# A nanobody against a charged helical face of an anti-anti-sigma factor

A protein surface rich in charged side chains is already well solvated, so a binder has to replace the water it displaces with suitable polar partners and find nonpolar surface where it can. The site studied here, on an anti-anti-sigma factor from a Rhodospirillaceae bacterium, posed this problem: its largely helical face mixed arginine and lysine with acidic and hydrophobic residues. All structures and changes in binding came from computation, not experiment.

Target sequence: MEYNTSKIADGLEVDLIGRLTFDEHTVCRQLIRELTEDDSNNKIINLSNLEFIDSAGLGLLLRIQDACSKAGQTLSLRVLSDGQVQKMLQVARFDQLVPYV

Starting nanobody: QVQLVESGGGLVQAGGSLRLSCAVSGRSSALQTMGWFRQAPGKEREFVAGINLDDGITYVADSAKGRFTISRDNAKNSVYLQMDSLKPEDTALYYCAADYLPFGPGGYRASEWDYWGQGTQVTVSS

Predicted complex (target, then binder):
């Protein structure tokens, strides 16, 4: 998995690219460091370019949210209305766990 | 930035005890795991002990089991390594380490930890 970051008003948006699975621990550590060391309060993970996510990947999203929350930051997801990633999030009722924008 | 500063190292006779401290500062609230590694001359860093900061569950390497205890003090934002029944083989540079993810299957490897202190020397004389 790769990611790109961009500044937004009082925030940082991260665009995830590829697959978010069990194998992505190293990339997730880098992401948590970047998000929590950035002073802005508003953090968005954009899933629009993510091709695949599994249950381990959902767990990693929850860890990123927990890290942001402990740093006093608000994490939200940008989710497409269709596709494998949207359907996986829907089955897990992930909107009850992490706010969507 | 997260900063880790070790203290409490020194020279001790075999059978003696030392207590290492790791003070955590900076943007440390997102940390999930802290631990201790050690490195003897000519060897790789090896895991000694780890603690999950949320639930307090600890992990101790077989070489240190029953002799070393890891603990934390949230009020002082510090993690400790109590080392009892010290042996000359325990002589090493001891590093505090921290990570954003819970201790998992790879946690015994130094490459799975993001933040490191500068180390404190422990020397055990025979």
């Amino acid at each position: 998995m790769e990611y790109n970051t961009s500044k937004i008003a009082d925030g940082l948006e991260v665009d995830l690219i590829g697959r978010l699975t069990f194998d992505e621990h190293t990339v997730c550590r880098q992401l948590i460091r970047e998000l929590t060391e950035d002073d802005s309060n508003n953090k968005i993970i954009n899933l629009s370019n993510l091709e695949f996510i599994d249950s381990a990947g959902l767990g990693l999203l929850l860890r990123i949210q927990d890290a942001c929350s402990k740093a006093g930051q608000t994490l939200s997801l940008r989710v497409l209305s269709d596709g494998q990633v949207q359907k996986m999030l829907q089955v897990a009722r992930f909107d009850q766990l992490v706010p969507y924008v | 930035q997260v900063q880790l500063v070790e203290s409490g190292g020194g020279l001790v006779q075999a059978g003696g005890s030392l207590r290492l401290s790791c003070a955590v500062s900076g943007r440390s609230s997102a940390l999930q795991t802290m631990g201790w590694f050690r490195q003897a001359p000519g060897k790789e860093r090896e895991f000694v002990a780890g603690i999950n900061l949320d639930d307090g569950i600890t992990y101790v390497a077989d070489s240190a089991k029953g002799r070393f205890t890891i603990s934390r003090d949230n009020a002082k934002n510090s993690v400790y390594l109590q080392m009892d029944s010290l042996k000359p083989e325990d002589t090493a540079l001891y590093y505090c380490a921290a990570d954003y993810l819970p201790f998992g299957p790879g946690g015994y490897r130094a490459s799975e930890w993001d933040y490191w202190g500068q180390g404190t020397q422990v020397t055990v004389s025979s």

Residues are numbered sequentially along each chain, without an antibody numbering scheme. In the starting model, the binder's CDR1 lay against target T36, E37, D39, D66, A67 and K70, and CDR2 also reached K70. CDR3 covered target H25, R29, I32, R33 and R63. Each mutant was made from the best design so far and compared with it.

## 1. S29→K + Q32→L + D99→E

Together, S29→K + Q32→L + D99→E were predicted to impair binding. In CDR1, S29 had hydrogen-bonded to the backbone of target K70, and Q32 to target D66, while D99 in CDR3 had formed a salt bridge with target R29. Leucine cannot supply a side-chain hydrogen bond, and lysine may have been unwelcome near another lysine. The mutant had no reliable placement, however, and no single cause could be identified.

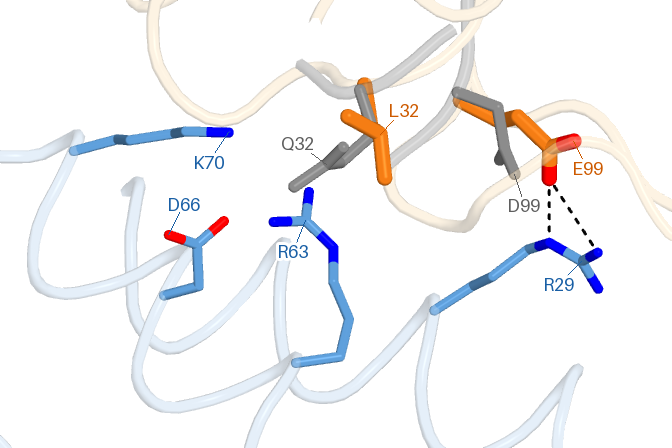
Q32→L and D99→E are shown with target R29, R63, D66 and K70, with old side chains gray, new ones orange and target residues blue. Throughout, dashed lines are the polar contacts of just the one model drawn; a bond that most other predictions lack is treated as absent in the text.

## 2. Q32→K

On its own, Q32→K was predicted to impair binding severely. Lysine might have paired with target D66, the glutamine's partner, but that acid was flanked by target R63 and K70. Repulsion from these neighbors is a plausible explanation, although the model gave no dependable complex in which to check it.

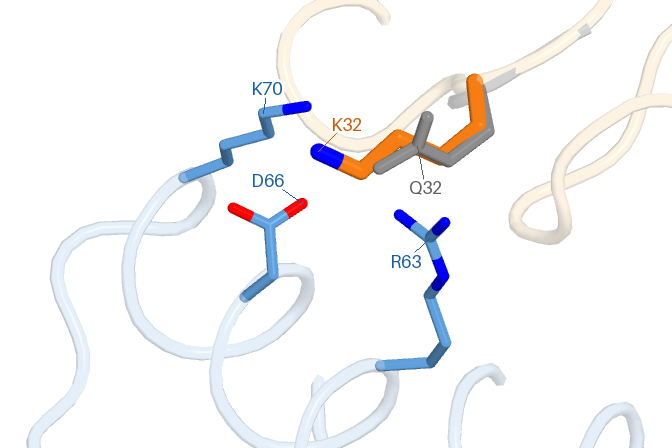
Q32→K is overlaid on the earlier design's pose beside target R63, D66 and K70.

## 3. R27→Y + Y100→W

A large impairment of binding was predicted for R27→Y + Y100→W. R27 in CDR1 had rested on target E37 and formed a salt bridge with D39, and Y100 in CDR3 had lain against target I32 and R33. The mutant gave up a complementary charge and enlarged a packed ring. Either change might explain its uncertain placement.

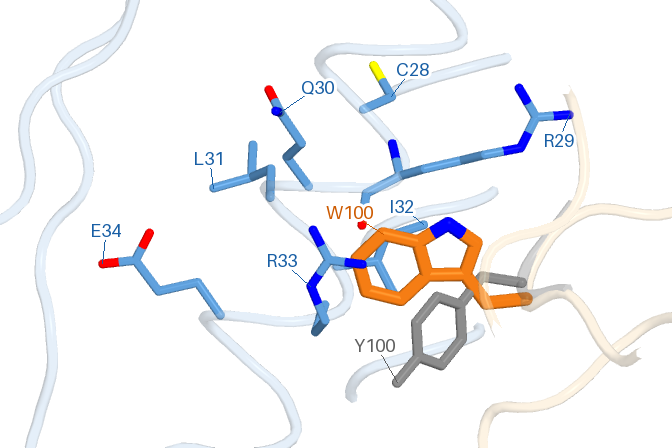
Y100→W is superimposed on the earlier pose among target residues including R29, I32 and R33.

## 4. A30→D + Q32→N + E112→Q

The combination A30→D + Q32→N + E112→Q was predicted to impair binding greatly. The small A30 of CDR1 had fitted against target T36 and A67, where a carboxylate would probably be costly to desolvate. The other substitutions shortened the side chain that had reached target D66 and neutralized a CDR3 partner of target R29. No credible binding arrangement emerged, and the starting design was retained.

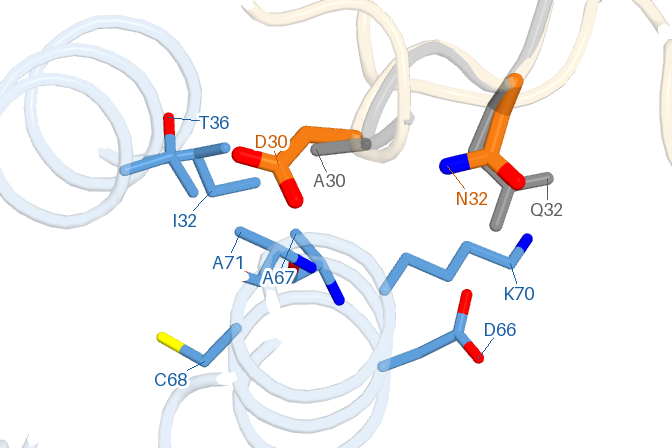
A30→D and Q32→N are placed on the earlier pose near target T36, D66, A67 and K70.

## 5. D114→E

Lengthening a CDR3 side chain by D114→E was predicted to improve binding. The aspartate had packed against target R29 and formed a salt bridge with R33, and the glutamate kept that bridge. No contact was added at this position, so a better fit from the extra methylene is only an inference. This mutant became the best design so far.

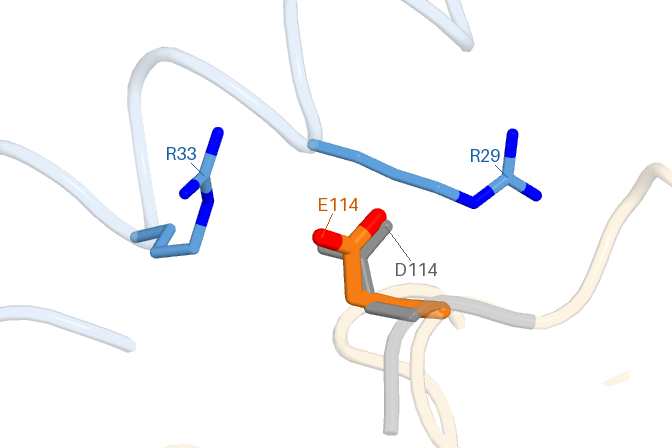
D114→E is shown beside target R29 and R33.

## 6. Q32→N + G106→S

Q32→N + G106→S was predicted to leave binding essentially unchanged. In the current model, binder Q32 packed against target R63 and hydrogen-bonded to it, whereas the shorter asparagine only grazed target D66 and K70. Position 106 in CDR3 made no persistent contact with either side chain. The glutamine's hydrogen bond thus appeared dispensable in this combination. Neither substitution was adopted here.

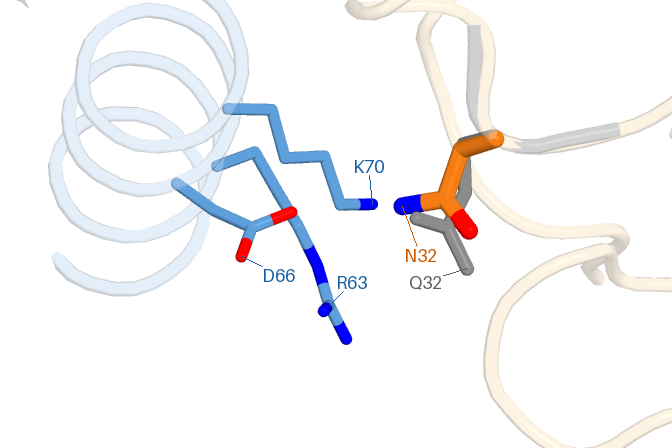
Q32→N is shown with target R63, D66 and K70.

## 7. S29→A + N52→D + S111→E

Binding was predicted to improve with S29→A + N52→D + S111→E. Binder S29 had hydrogen-bonded to the backbone of target K70, which the alanine merely brushed. Positions 52 in CDR2 and 111 in CDR3 had no lasting target contact before or after.

The contacts did not explain the gain. Added negative charge may have complemented the site's basic residues at a distance, but no substitution could be credited individually. All three were carried forward.

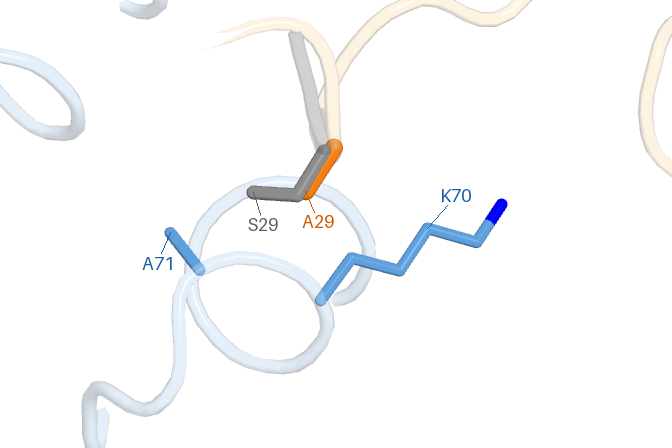
S29→A is shown next to target K70 and A71.

## 8. L101→W

The CDR3 substitution L101→W was predicted to impair binding sharply. Leucine had packed against target H25 and R29. Tryptophan kept these neighbors and also reached target C28, I32, L60 and R63, while binder Q32 gained a hydrogen bond to target K70. Broader contact was therefore no guarantee of a better fit. The rigid indole may have crowded the helices or strained the loop.

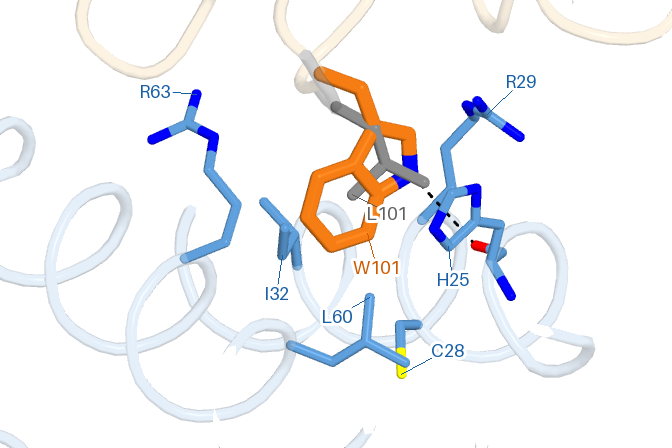
L101→W is shown among target H25, C28, R29, I32, L60 and R63.

## 9. E114→P

Introducing E114→P was predicted to impair binding. The glutamate, which in this model lay against target R29 as well as pairing with R33, gave way to a proline that scarcely reached R33. The loss suggested that this position needed a side chain able to extend toward the helix, though proline may also have constrained the CDR3 backbone.

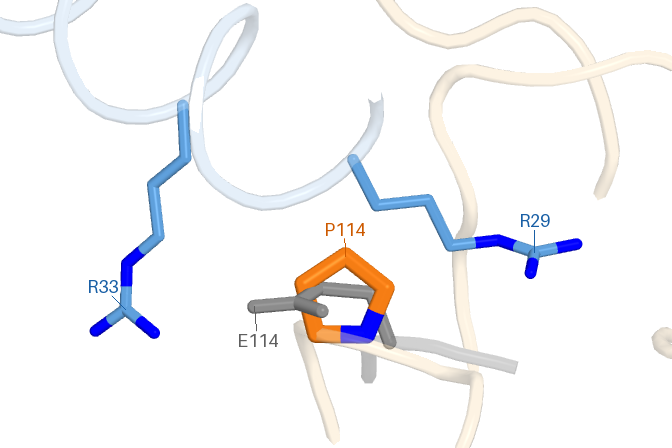
E114→P is shown opposite target R29 and R33.

## 10. E112→D

No appreciable change in binding was predicted for E112→D. The shorter CDR3 acid lost its salt bridge with target R29 but preserved a backbone hydrogen bond to that residue. The bridge apparently contributed little, perhaps because binder D99 also paired with the same arginine. The best design so far kept its glutamate.

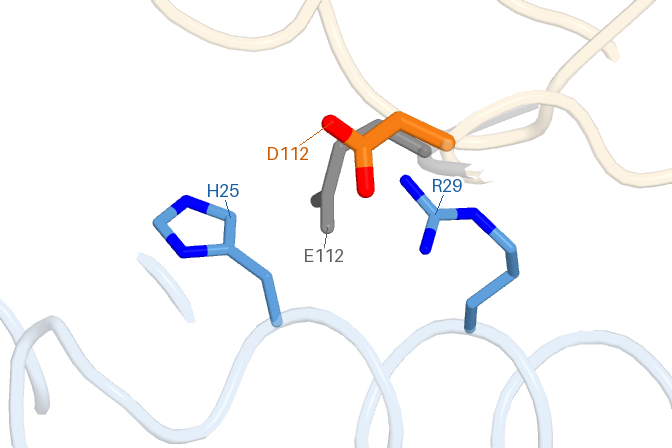
E112→D is shown with target H25 and R29.

## 11. D54→N

The nearly isosteric D54→N was predicted to impair binding severely. In CDR2, D54 had formed a salt bridge with target K70 while sitting close to the like charge of target D66. An amide would relieve that repulsion but forfeit the ion pair. Since the mutant could no longer be placed reliably, the attraction to K70 probably outweighed the cost of the neighboring acid.

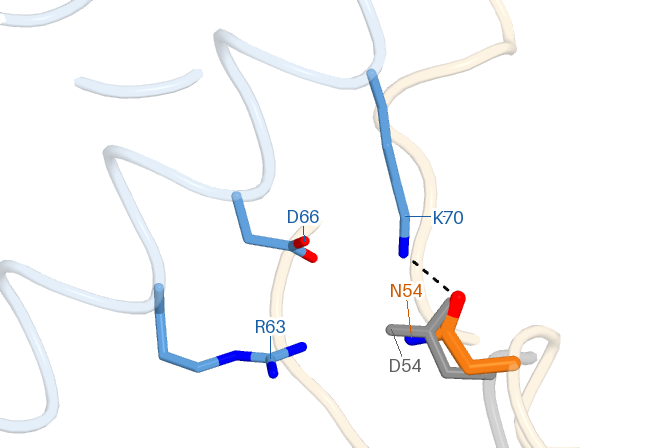
D54→N is shown near target R63, D66 and K70.

## 12. R27→N + Q32→D + E112→Y

For R27→N + Q32→D + E112→Y, the prediction was a large impairment of binding. Binder N27 packed against target T36 and E37 and hydrogen-bonded to T36, but lacked the arginine's salt bridge with D39 and its hydrogen bond to the E37 backbone. Binder D32 replaced a hydrogen bond to target R63 with salt bridges to R63 and K70, while approaching the acidic D66. Binder Y112 kept the backbone hydrogen bond to target R29 without the ion pair. The new bridges apparently failed to offset the other changes.

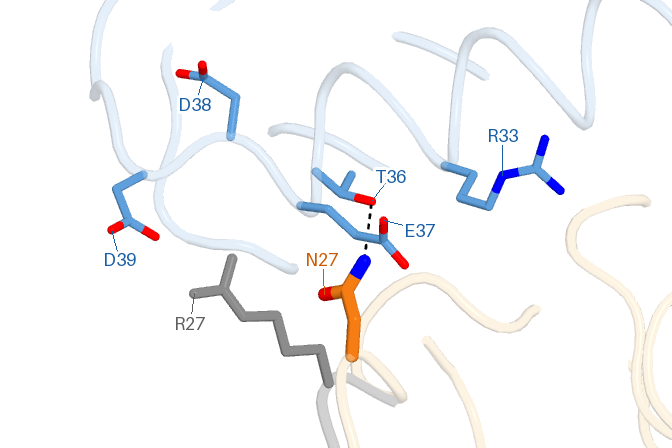
R27→N is shown beside target T36, E37, D38 and D39.

## 13. R27→E + L31→P

Two CDR1 substitutions, R27→E + L31→P, were predicted to impair binding greatly. The first reversed the charge facing target E37 and D39, presumably turning attraction into repulsion. The second replaced a leucine in only glancing contact with target R63, but proline could have distorted the loop. The modelled complex was too uncertain to distinguish these effects.

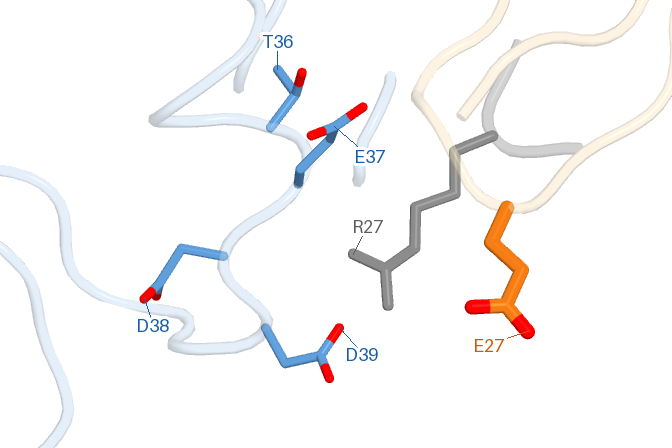
R27→E is overlaid on the earlier pose near target T36, E37, D38 and D39.

## 14. Q32→N + L101→F + G107→S

The mutant Q32→N + L101→F + G107→S was predicted to impair binding. Like tryptophan, phenylalanine extended beyond target H25 and R29 to C28, I32, L60 and R63. Binder N32 hydrogen-bonded to target K70 instead of R63, and position 107 in CDR3 still had no stable contact.

Backbone hydrogen bonds linking binder A30 and Y100 to target R63 also disappeared. The ring may have disturbed that arginine, although this mutant did not isolate its effect.

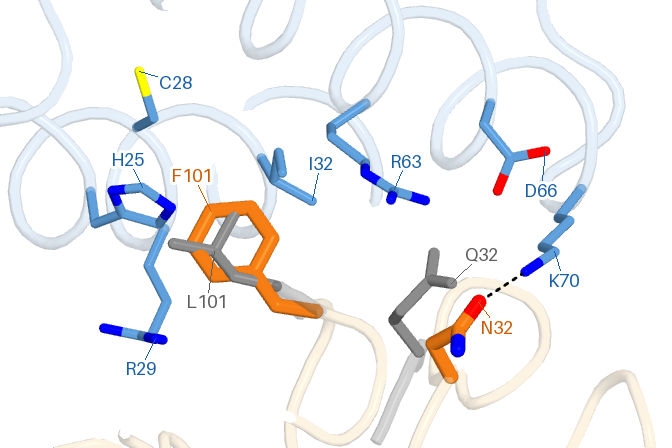
L101→F and Q32→N are shown with target residues including H25, R29, I32, R63 and K70.

## 15. G106→S + E114→M

An improvement in binding was predicted for G106→S + E114→M. Binder S106 again made no sustained target contact. Methionine gave up the glutamate's salt bridge with target R33 and packed along target R29, Q30 and R33, whose side chains offer nonpolar methylene groups.

Taken with the aspartate, glutamate and proline variants, this suggested that reach and flexible packing mattered more at position 114 than charge. A contribution from S106 could not be excluded, and both substitutions were carried forward.

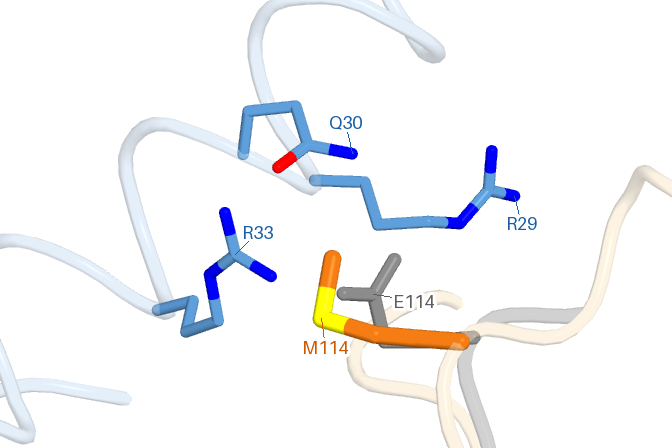
E114→M is shown against target R29, Q30 and R33.

## 16. D54→N + D99→L + Y100→H

Combining D54→N + D99→L + Y100→H was predicted to impair binding severely. The binder lost the salt bridges from D54 to target K70 and from D99 to target R29, along with the packing of Y100 on target I32 and R33 and its backbone hydrogen bond to R63.

The nanobody adopted a different pose, in which N54 had no regular partner, L99 just brushed target S55, and H100 lay against target L97. Removing several anchors together probably destabilized the original arrangement.

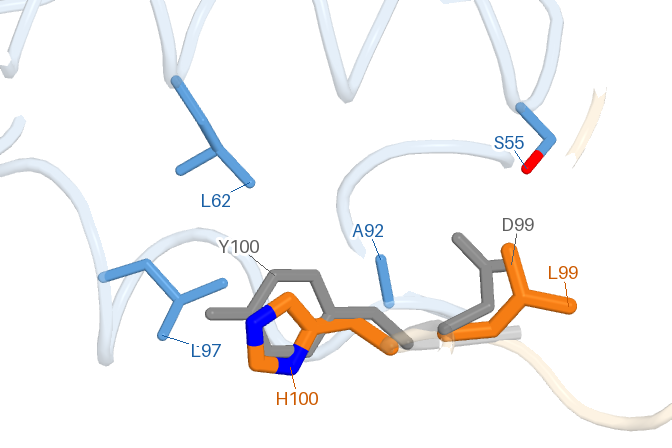
Y100→H and D99→L are shown near target S55, L62, A92 and L97, with the old binder superimposed on the new pose.

## The final design and the preferences of the site

The best design overall was mutant 15, which carried S29→A + N52→D + G106→S + S111→E + D114→M relative to the start. It was predicted to improve binding greatly over the starting nanobody, and its interface was modelled with confidence.

Final nanobody: QVQLVESGGGLVQAGGSLRLSCAVSGRSAALQTMGWFRQAPGKEREFVAGIDLDDGITYVADSAKGRFTISRDNAKNSVYLQMDSLKPEDTALYYCAADYLPFGPSGYRAEEWMYWGQGTQVTVSS

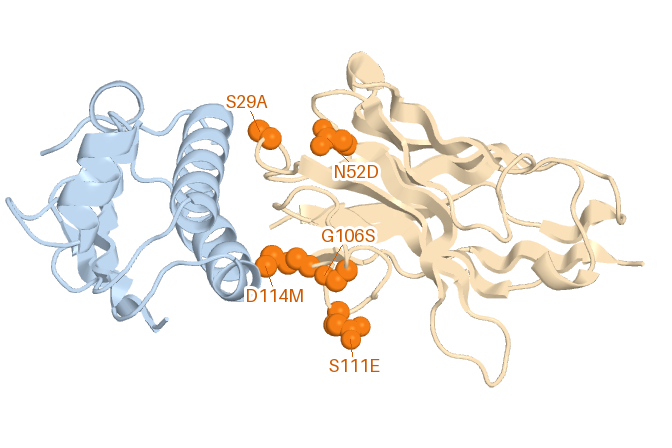
The final complex is shown with the target pale blue, the binder pale orange and side chains differing from the start as orange spheres.

The predictions favored matching charges at separate points on the site: binder D54 against target K70, R27 against target E37 and D39, and D99 against target R29. Only D54 was tested alone. Binder E112 also engaged target R29, but tolerated shortening to aspartate.

Between these anchors, the favored design used a small A30 against target T36 and A67, the aromatic Y100 against target I32 and R33, and the aliphatic L101 against target H25 and R29. A neutral Q32 joined the backbones of A30 and Y100 in hydrogen bonding to target R63. At binder position 114, the predictions favored a long, flexible side chain lying along target R29, Q30 and R33, with no need for a charge.

They disfavored neutralizing D54, placing lysine at binder position 32, proline at 114 or a bulky aromatic at 101 and, on the weaker evidence of combined substitutions, removing the arginine at 27.